Mutating a nanobody against a Marinospirillum DUF7352 protein

A histidine sits on a strand near the start of our target, a DUF7352 domain-containing protein from Marinospirillum, with a lysine and a phenylalanine next in line. The binder facing it is a nanobody. Every structure and binding change here comes from computation, and nothing is measured.

Target sequence: MKTVHKFRLECGGALNSLKLRKGFRLVHSEYLVTEKAVFVWIEVPLDLSLPEVQLKLRVFRTGEAIPRNFSYLSSAVDGFGPEAYHIYSLEAQDLVMGQVA

Starting nanobody: QVQLQESGGGLVQAGGSLRLSCAVSGITDSINAMYWYRQAPGKQRELVAIILESGLTKYADSAKGRFTISRDNTKNTVYLQMDNLKPEDTAVYYCNALASSGQYWGQGTQVTVSS

Co-folded model of the target and the binder:
């Protein structure tokens, strides 16, 4: 049994830390204009015997330099302009990831 | 400002019961789930129970059949009913809210079960 959680990400260089049950999968990302923020939807297992891990995310704008220790996860487009937000995970994480739905 | 305040802890004899409460205030965004965790001295914090926004509940094996998580949406309060308590249930119990904006912790309430 699984569920989907919704998380708001802080932009502007913040490292967002999410505590998630192992076996999670990002299933959607979107910039919500009404919230002026990037959101991610993450599928998580409901099996409480599974360990929890930290997923550390940083949001980059198109054209920003991305350090080598970050791996691409998803992008979210602003529906009103040319802006796109690119979500990267910090590489040292123990992730079980669905890359594309 | 988000605040979680646990209450209802205390000293109880083995076989007894306690009801913990977690009053939640200051949340302006949606809550994915509410949790109860516990941490005994010298041990890692462990998940005890979860209640989803939908009302679906899940329990750690150590809590199944003895503990019940519930929610009163009109009071923004989450409960943990703990029955047939054992000395190994002695721990600080923490309420936790998984909101879209972040994960928020209470300060904890001590539960002590004497034999």
């Amino acid at each position: 049994m699984k569920t989907v959680h919704k998380f708001r990400l802080e932009c502007g260089g913040a490292l967002n830390s999410l505590k998630l049950r192992k076996g999670f999968r990002l299933v959607h990302s979107e910039y919500l204009v009404t919230e002026k923020a990037v959101f991610v939807w993450i599928e998580v297992p409901l099996d409480l015997s599974l360990p929890e891990v930290q997923l550390k995310l940083r949001v980059f704008r198109t054209g920003e330099a991305i350090p080598r220790n970050f791996s691409y996860l998803s992008s979210a487009v602003d529906g009103f302009g040319p802006e796109a937000y690119h979500i990267y995970s910090l590489e040292a994480q123990d992730l079980v990831m669905g890359q594309v739905a | 400002q988000v605040q979680l305040q646990e209450s209802g802890g205390g000293l109880v004899q083995a076989g007894g019961s306690l009801r913990l409460s977690c009053a939640v205030s200051g949340i302006t965004d949606s809550i994915n789930a509410m949790y109860w965790y516990r941490q005994a001295p010298g041990k890692q914090r462990e998940l005890v129970a979860i209640i989803l926004e939908s009302g679906l509940t899940k329990y750690a094996d150590s809590a199944k059949g003895r503990f019940t998580i519930s929610r009163d949406n009109t009071k923004n309060t989450v409960y943990l009913q703990m029955d047939n308590l054992k000395p190994e249930d002695t721990a600080v119990y923490y309420c936790n809210a998984l909101a879209s904006s972040g994960q928020y912790w209470g300060q904890g309430t001590q539960v002590t079960v004497s034999s």

Residues are numbered sequentially along each chain, without an antibody numbering scheme. At the outset, the nanobody's Asn32, Leu98 and Ser100 meet the target's strand from His5 to Arg8. Its Leu47, Ile50, Leu52, Leu56 and Lys58 cover a patch formed by the target's Met1, Thr3, Leu46 and Leu48. Mutations are always in the nanobody, and each variant is built on and compared with the best design so far, the template.

Problem: Does Asn32Gln, in CDR1, hurt or help binding?

Solution: It is predicted to help. Asparagine rests against the target's His5 and hydrogen-bonds to the Lys6 backbone. Glutamine keeps both contacts and also packs against Lys6, perhaps thanks to its extra methylene. Elsewhere, the nanobody's Tyr37 gains contact with the target's Glu52. This variant becomes the template.

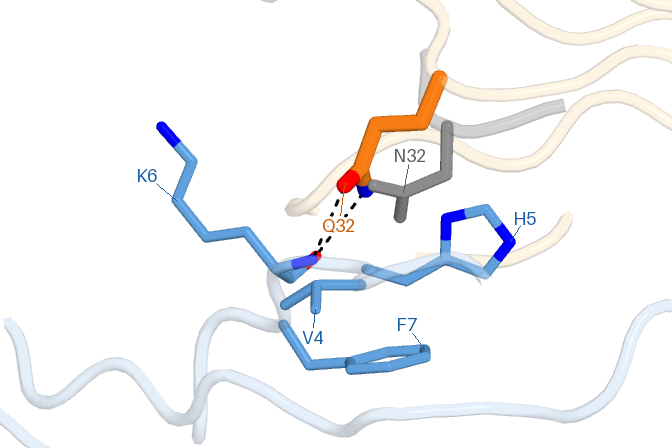
Asn32Gln beside the target's His5 and Lys6, with the old side chain gray, the new one orange and target residues blue. Each close-up shows one of several predicted models, with close polar atoms joined by dashes; the text goes by what most predictions agree on, which may be fewer bonds.

Problem: How does Ile50Ser/Leu52Asn, in CDR2, affect the favourability of binding?

Solution: Predicted favourability drops sharply, and no reliable complex emerges. In the template, Ile50 lies against the target's Leu48, and Leu52 against its Thr3 and Leu46. Polar replacements probably cover this greasy patch poorly, though the two mutations cannot be judged separately.

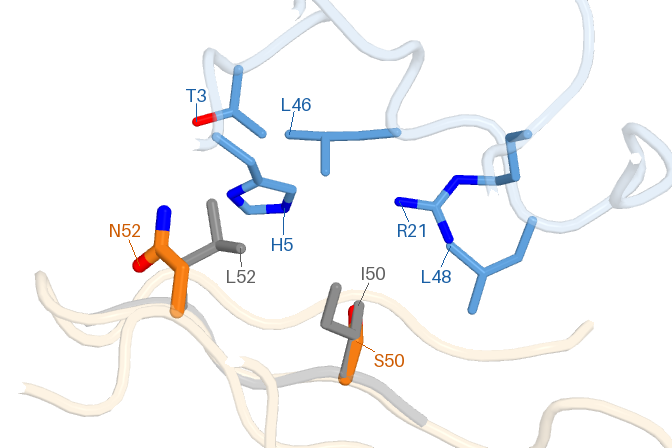
Ile50Ser/Leu52Asn overlaid on the template's pose, near the target's Thr3, Leu46 and Leu48.

Problem: How does Tyr59His compare with the template in affinity?

Solution: The two are predicted to match closely. Either ring at this CDR2 position only grazes the target's Leu48, so little seems to be gained or lost. Tyr59 stays.

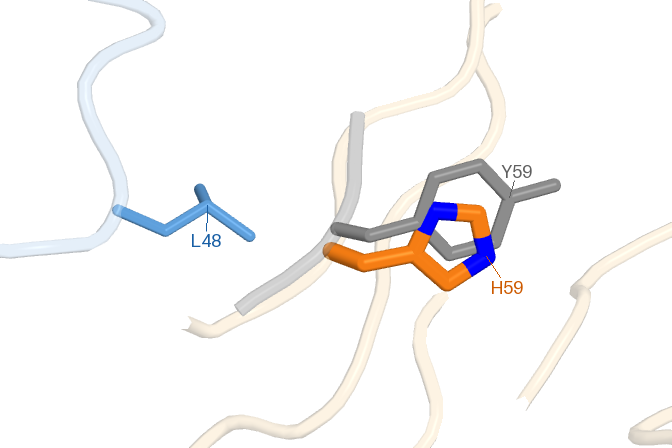
Tyr59His next to the target's Leu48.

Problem: What is the effect of Ser100Gly, in CDR3?

Solution: Modelled binding suffers badly. Serine leans on the target's Lys6, and its backbone hydrogen-bonds to that of Arg8. Glycine loses that bond and merely brushes Lys6, Arg8 and Phe39. The nanobody's Gln32 also stops packing against the target's His5, although Tyr35 gains a hydrogen bond to it. With no side chain, glycine may leave the loop too flexible to hold the backbone pairing.

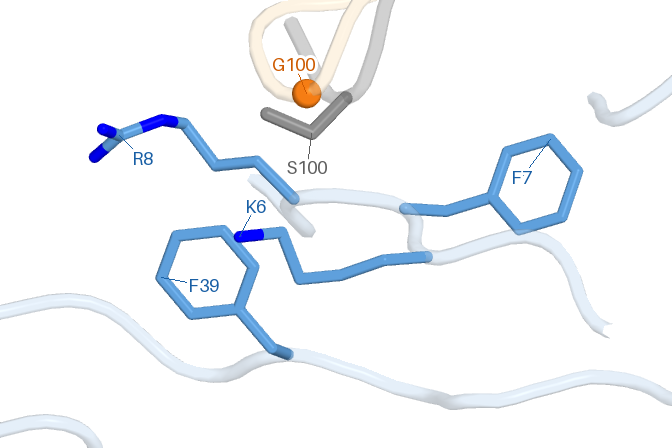
Ser100Gly with the target's Lys6, Phe7, Arg8 and Phe39.

Problem: Does Ala33Ser, in CDR1, help or hurt?

Solution: It hurts predicted binding greatly. Alanine and serine both make only slight contact with the target's His5, so the contacts do not explain the loss.

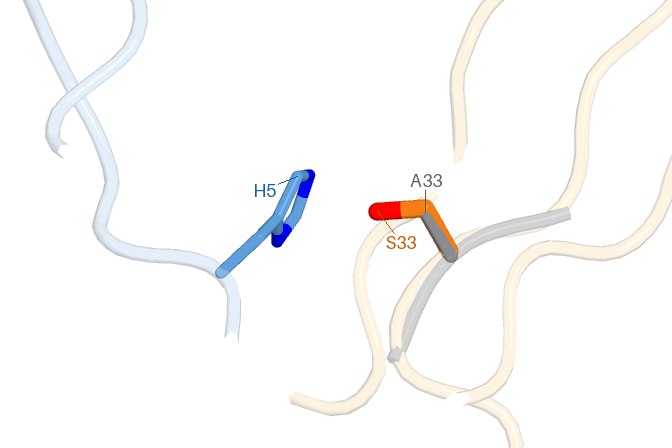
Ala33Ser beside the target's His5.

Problem: Does Tyr35Arg, in CDR1, make binding more or less favourable?

Solution: Far less, by prediction, and the variant cannot be placed with confidence. Tyrosine only skims the target's His5 and Arg21. A positive charge near Arg21 could be unwelcome, or the ring itself may be needed.

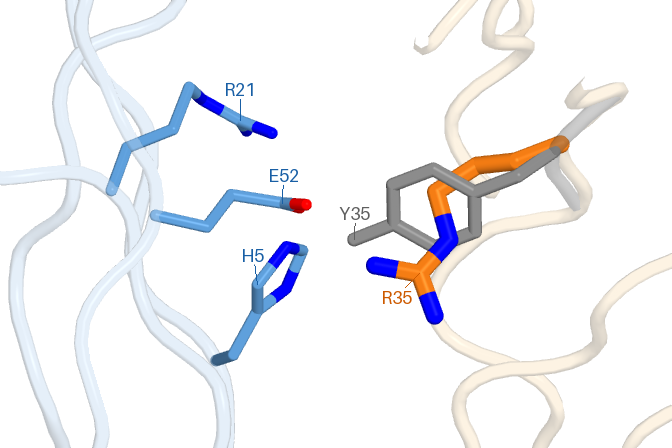
Tyr35Arg overlaid on the template's pose, near the target's His5, Arg21 and Glu52.

Problem: How does Ser100Asp measure up to the template?

Solution: Its predicted affinity falls short. Aspartate stays against the target's Lys6 and forms a salt bridge with it, but the backbone bond to Arg8 disappears, as does the packing of the nanobody's Gln32 against His5. The new charge pair apparently cannot repay those losses.

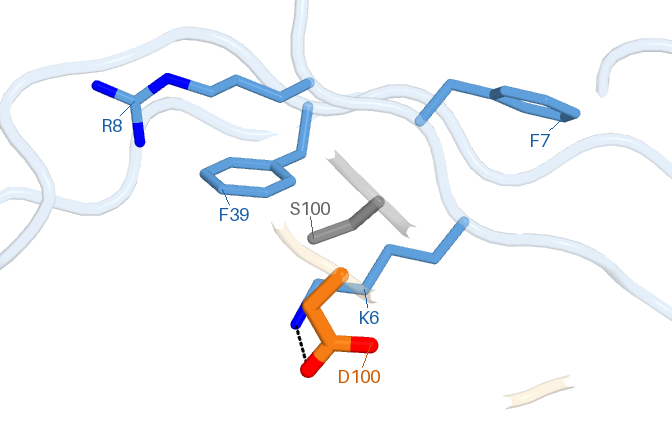
Ser100Asp with the target's Lys6, Phe7 and Arg8.

Problem: What does Tyr35Ser do to binding?

Solution: The predicted effect is strongly unfavourable, with no trustworthy arrangement of the two proteins. Small, neutral serine fares poorly just as arginine does, so charge cannot be the whole story. Despite its light contact with the target's His5 and Arg21, the tyrosine ring may help shape the nanobody's binding face.

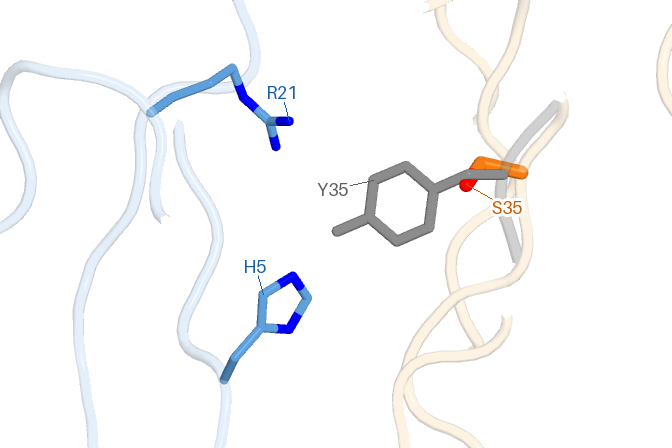
Tyr35Ser overlaid on the template's pose, near the target's His5 and Arg21.

Problem: Is binding helped or hurt by Gln32Trp/Leu52Val?

Solution: It is hurt badly in the prediction, which yields no dependable pose. Tryptophan puts a bulky ring where glutamine hydrogen-bonds to the target's Lys6 backbone, while valine shortens the side chain reaching Thr3 and Leu46. Either could be responsible.

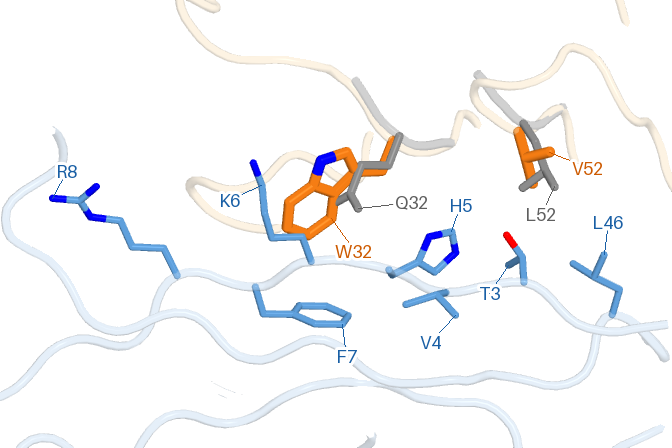
Gln32Trp/Leu52Val overlaid on the template's pose, near the target's Thr3, His5, Lys6 and Leu46.

Problem: How does the favourability of binding respond to Ser100Glu?

Solution: It is predicted to stay about level. Like aspartate, glutamate sits against the target's Lys6 and forms a salt bridge, but it also preserves the backbone bond to Arg8. Its longer reach may allow both at once. The salt bridge brings no clear gain, and the template keeps serine.

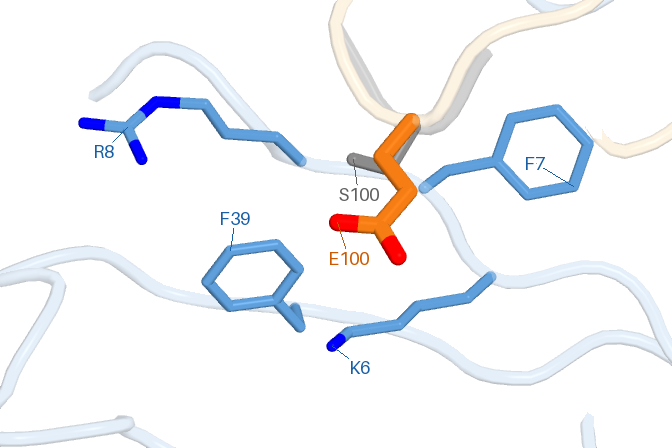
Ser100Glu with the target's Lys6, Phe7 and Arg8.

Problem: Where does Ser101Glu, in CDR3, stand against the template?

Solution: Its expected affinity is much the same. Serine lies at the fringe of the target's Arg8, and so does glutamate, which forms no salt bridge despite the opposite charge. The mutation is not kept.

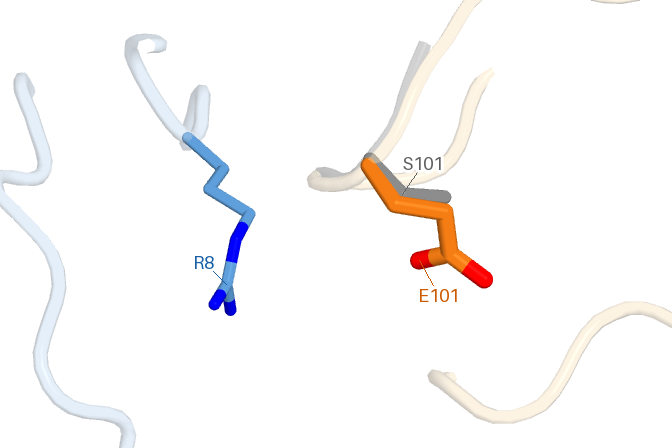
Ser101Glu near the target's Arg8.

Problem: How would you characterise the effect of Gln32Glu/Leu56Ala?

Solution: It is very unfavourable for modelled binding, leaving the pose uncertain. Glutamate lacks the amide hydrogens that glutamine can offer the target's Lys6 backbone, and alanine removes most of the CDR2 side chain resting on Met1. Both are plausible costs, and neither is tested alone.

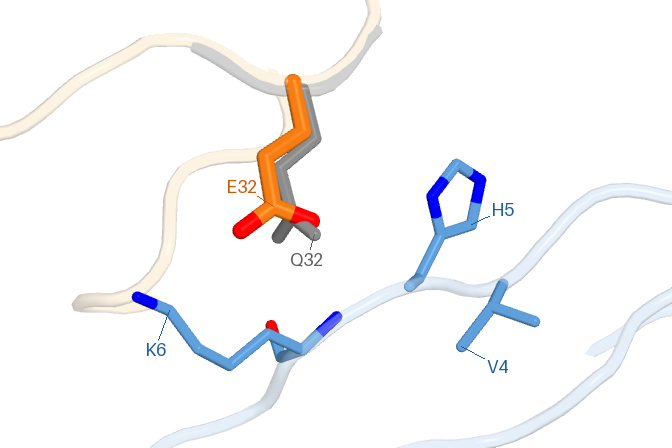
Gln32Glu, from Gln32Glu/Leu56Ala, overlaid on the template's pose by the target's Val4, His5 and Lys6.

Problem: Does Ala33His/Tyr59Thr hurt or help?

Solution: It is predicted to hurt severely, and no convincing complex forms. The original residues only brush the target, Ala33 at His5 and Tyr59 at Leu48. The serine result suggests that position 33 is sensitive, but threonine may contribute too.

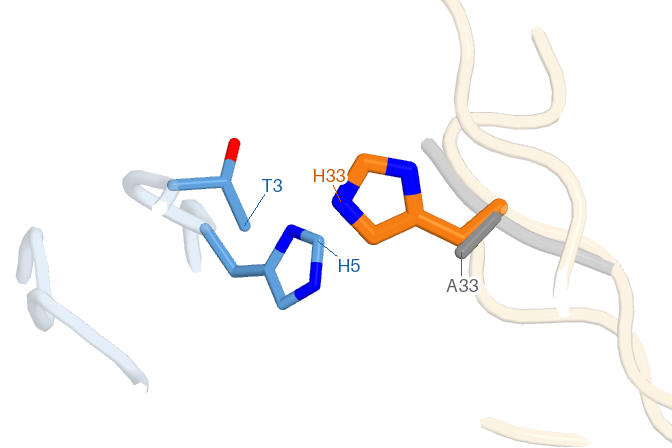
Ala33His, from Ala33His/Tyr59Thr, overlaid on the template's pose by the target's Thr3 and His5.

Problem: Which way does Leu98Phe, in CDR3, move the favourability of binding?

Solution: Steeply down in the computation, with no secure placement on the target. Leucine nestles against the target's His5 and Phe7. Phenylalanine is also hydrophobic, but its larger, rigid ring probably does not fit the same space.

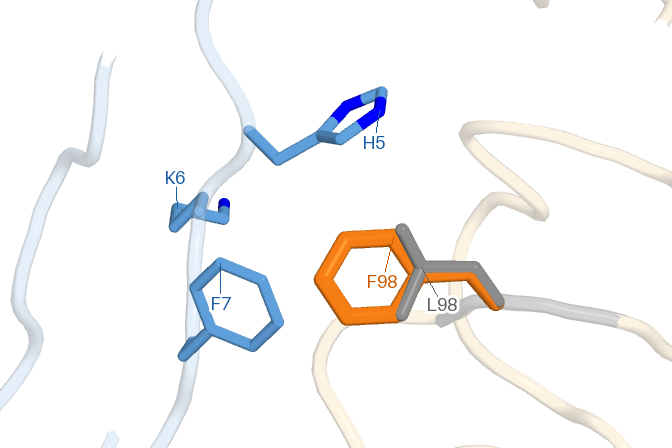
Leu98Phe overlaid on the template's pose, near the target's His5, Lys6 and Phe7.

Problem: How does the affinity of Tyr59Trp compare with the template's?

Solution: It is predicted to be lower. The bigger ring makes the same glancing contact with the target's Leu48 as tyrosine, so the contacts offer no reason for the decline.

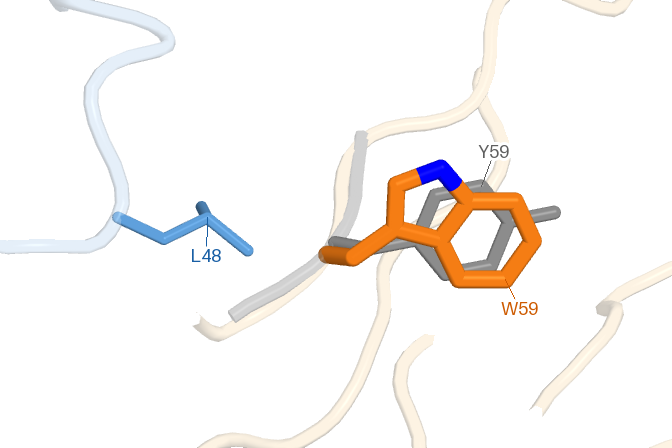
Tyr59Trp next to the target's Leu48.

Problem: What effect does Ser100Ala/Gln103Asp, in CDR3, have on binding?

Solution: Predicted binding improves. Alanine retains serine's contact with the target's Lys6 and the backbone bond to Arg8. Where Gln103 only grazes the target's Lys19, aspartate forms a salt bridge with it. The nanobody's Tyr37 and Asn96 gain hydrogen bonds to that lysine, and Trp105 settles against it. This network is a plausible source of the gain, though neither mutation is isolated. Both enter the template.

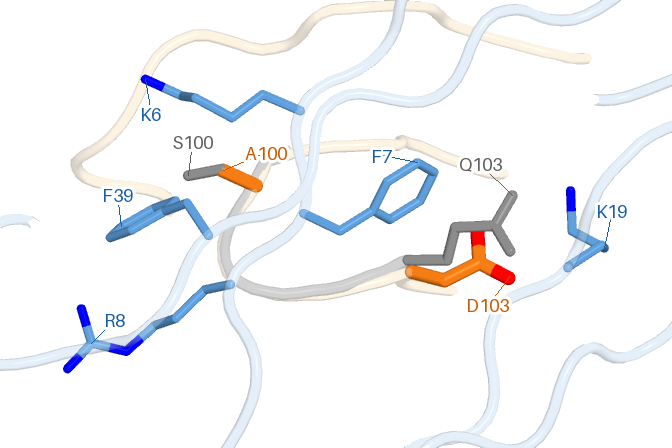
Ser100Ala/Gln103Asp with the target's Lys6, Arg8 and Lys19.

Problem: Does Leu52Phe help or hurt binding?

Solution: It hurts heavily in the prediction, and the pose becomes unreliable. Leucine fits against the target's Thr3 and Leu46. Since phenylalanine is hydrophobic too, the likely trouble is size or shape.

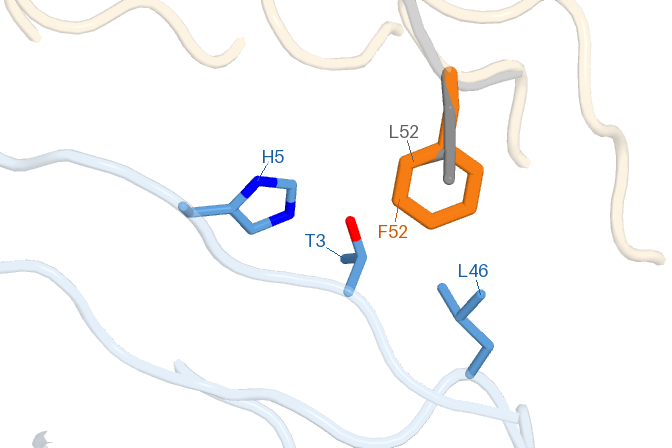
Leu52Phe overlaid on the template's pose, near the target's Thr3, His5 and Leu46.

Problem: What happens to the favourability of binding with Leu56Trp?

Solution: Its computed value plunges, and no credible binding arrangement is found. Leucine lies against the target's Met1, a flexible, nonpolar partner. Tryptophan's broad double ring may be unable to take its place.

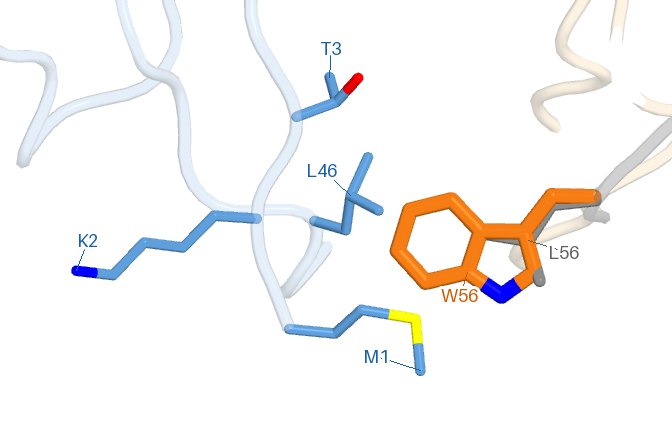
Leu56Trp overlaid on the template's pose, near the target's Met1, Thr3 and Leu46.

Problem: How does Gln32Asn compare with the template?

Solution: It is predicted to outperform it. Asparagine gives up packing against the target's Lys6 but keeps the backbone hydrogen bond and the His5 contact. The nanobody's Tyr35, Leu98 and Asp103 now close around the target's Lys19, while three pairings lapse: Lys58 with the target's Leu46, Leu98 with His5, and Trp105 with Lys19. This reverses the first mutation, suggesting that the preferred amide length depends on the CDR3 around it. Asn32 is kept.

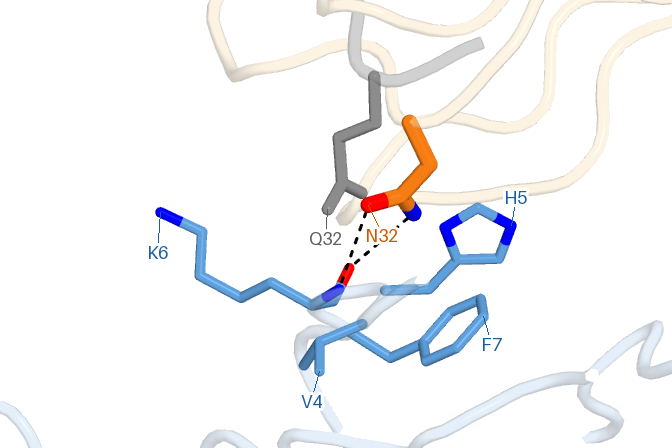
Gln32Asn beside the target's His5 and Lys6.

That variant is the best overall. It differs from the start only by Ser100Ala/Gln103Asp, yet its predicted binding is far better, and its interface is modelled with confidence.

Final nanobody: QVQLQESGGGLVQAGGSLRLSCAVSGITDSINAMYWYRQAPGKQRELVAIILESGLTKYADSAKGRFTISRDNTKNTVYLQMDNLKPEDTAVYYCNALAASGDYWGQGTQVTVSS

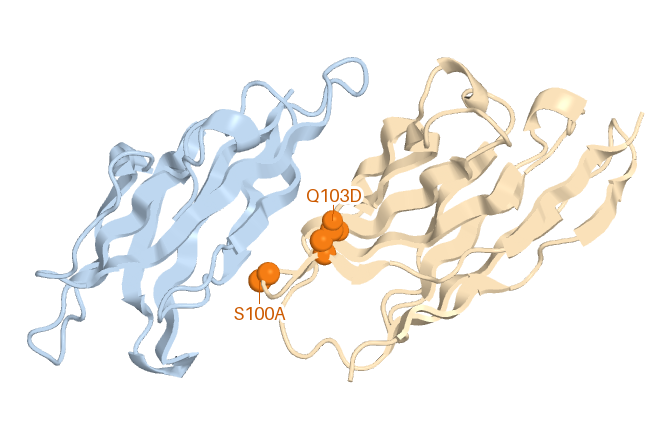
The final complex, with the target pale blue, the nanobody pale orange and side chains that differ from the start as orange spheres.

So what does this target want? Along its His5 to Arg8 strand, the predictions favour hydrogen bonds to the backbone. One comes from an amide at nanobody position 32, preferably asparagine in the final setting. The other comes from the backbone of position 100, where serine, alanine and glutamate preserve it and glycine and aspartate do not. Leu98 supplies a compact hydrophobic contact with the target's Phe7.

Around the target's Lys19, the favoured design offers a negative charge from Asp103, hydrogen bonds from Tyr37 and Asn96, and packing from Tyr35 and Leu98. Tyr37 also engages the target's Glu52. Acids placed near the target's Lys6 or Arg8 bring no predicted gain.

Over the target's Met1, Thr3, Leu46 and Leu48, the predictions favour keeping the aliphatic Leu47, Ile50, Leu52 and Leu56, with Lys58 alongside. They argue against larger rings at 52, 56, 59 and 98, against making 50 and 52 polar together, and against replacing Ala33 or Tyr35, however slight their contacts first appear.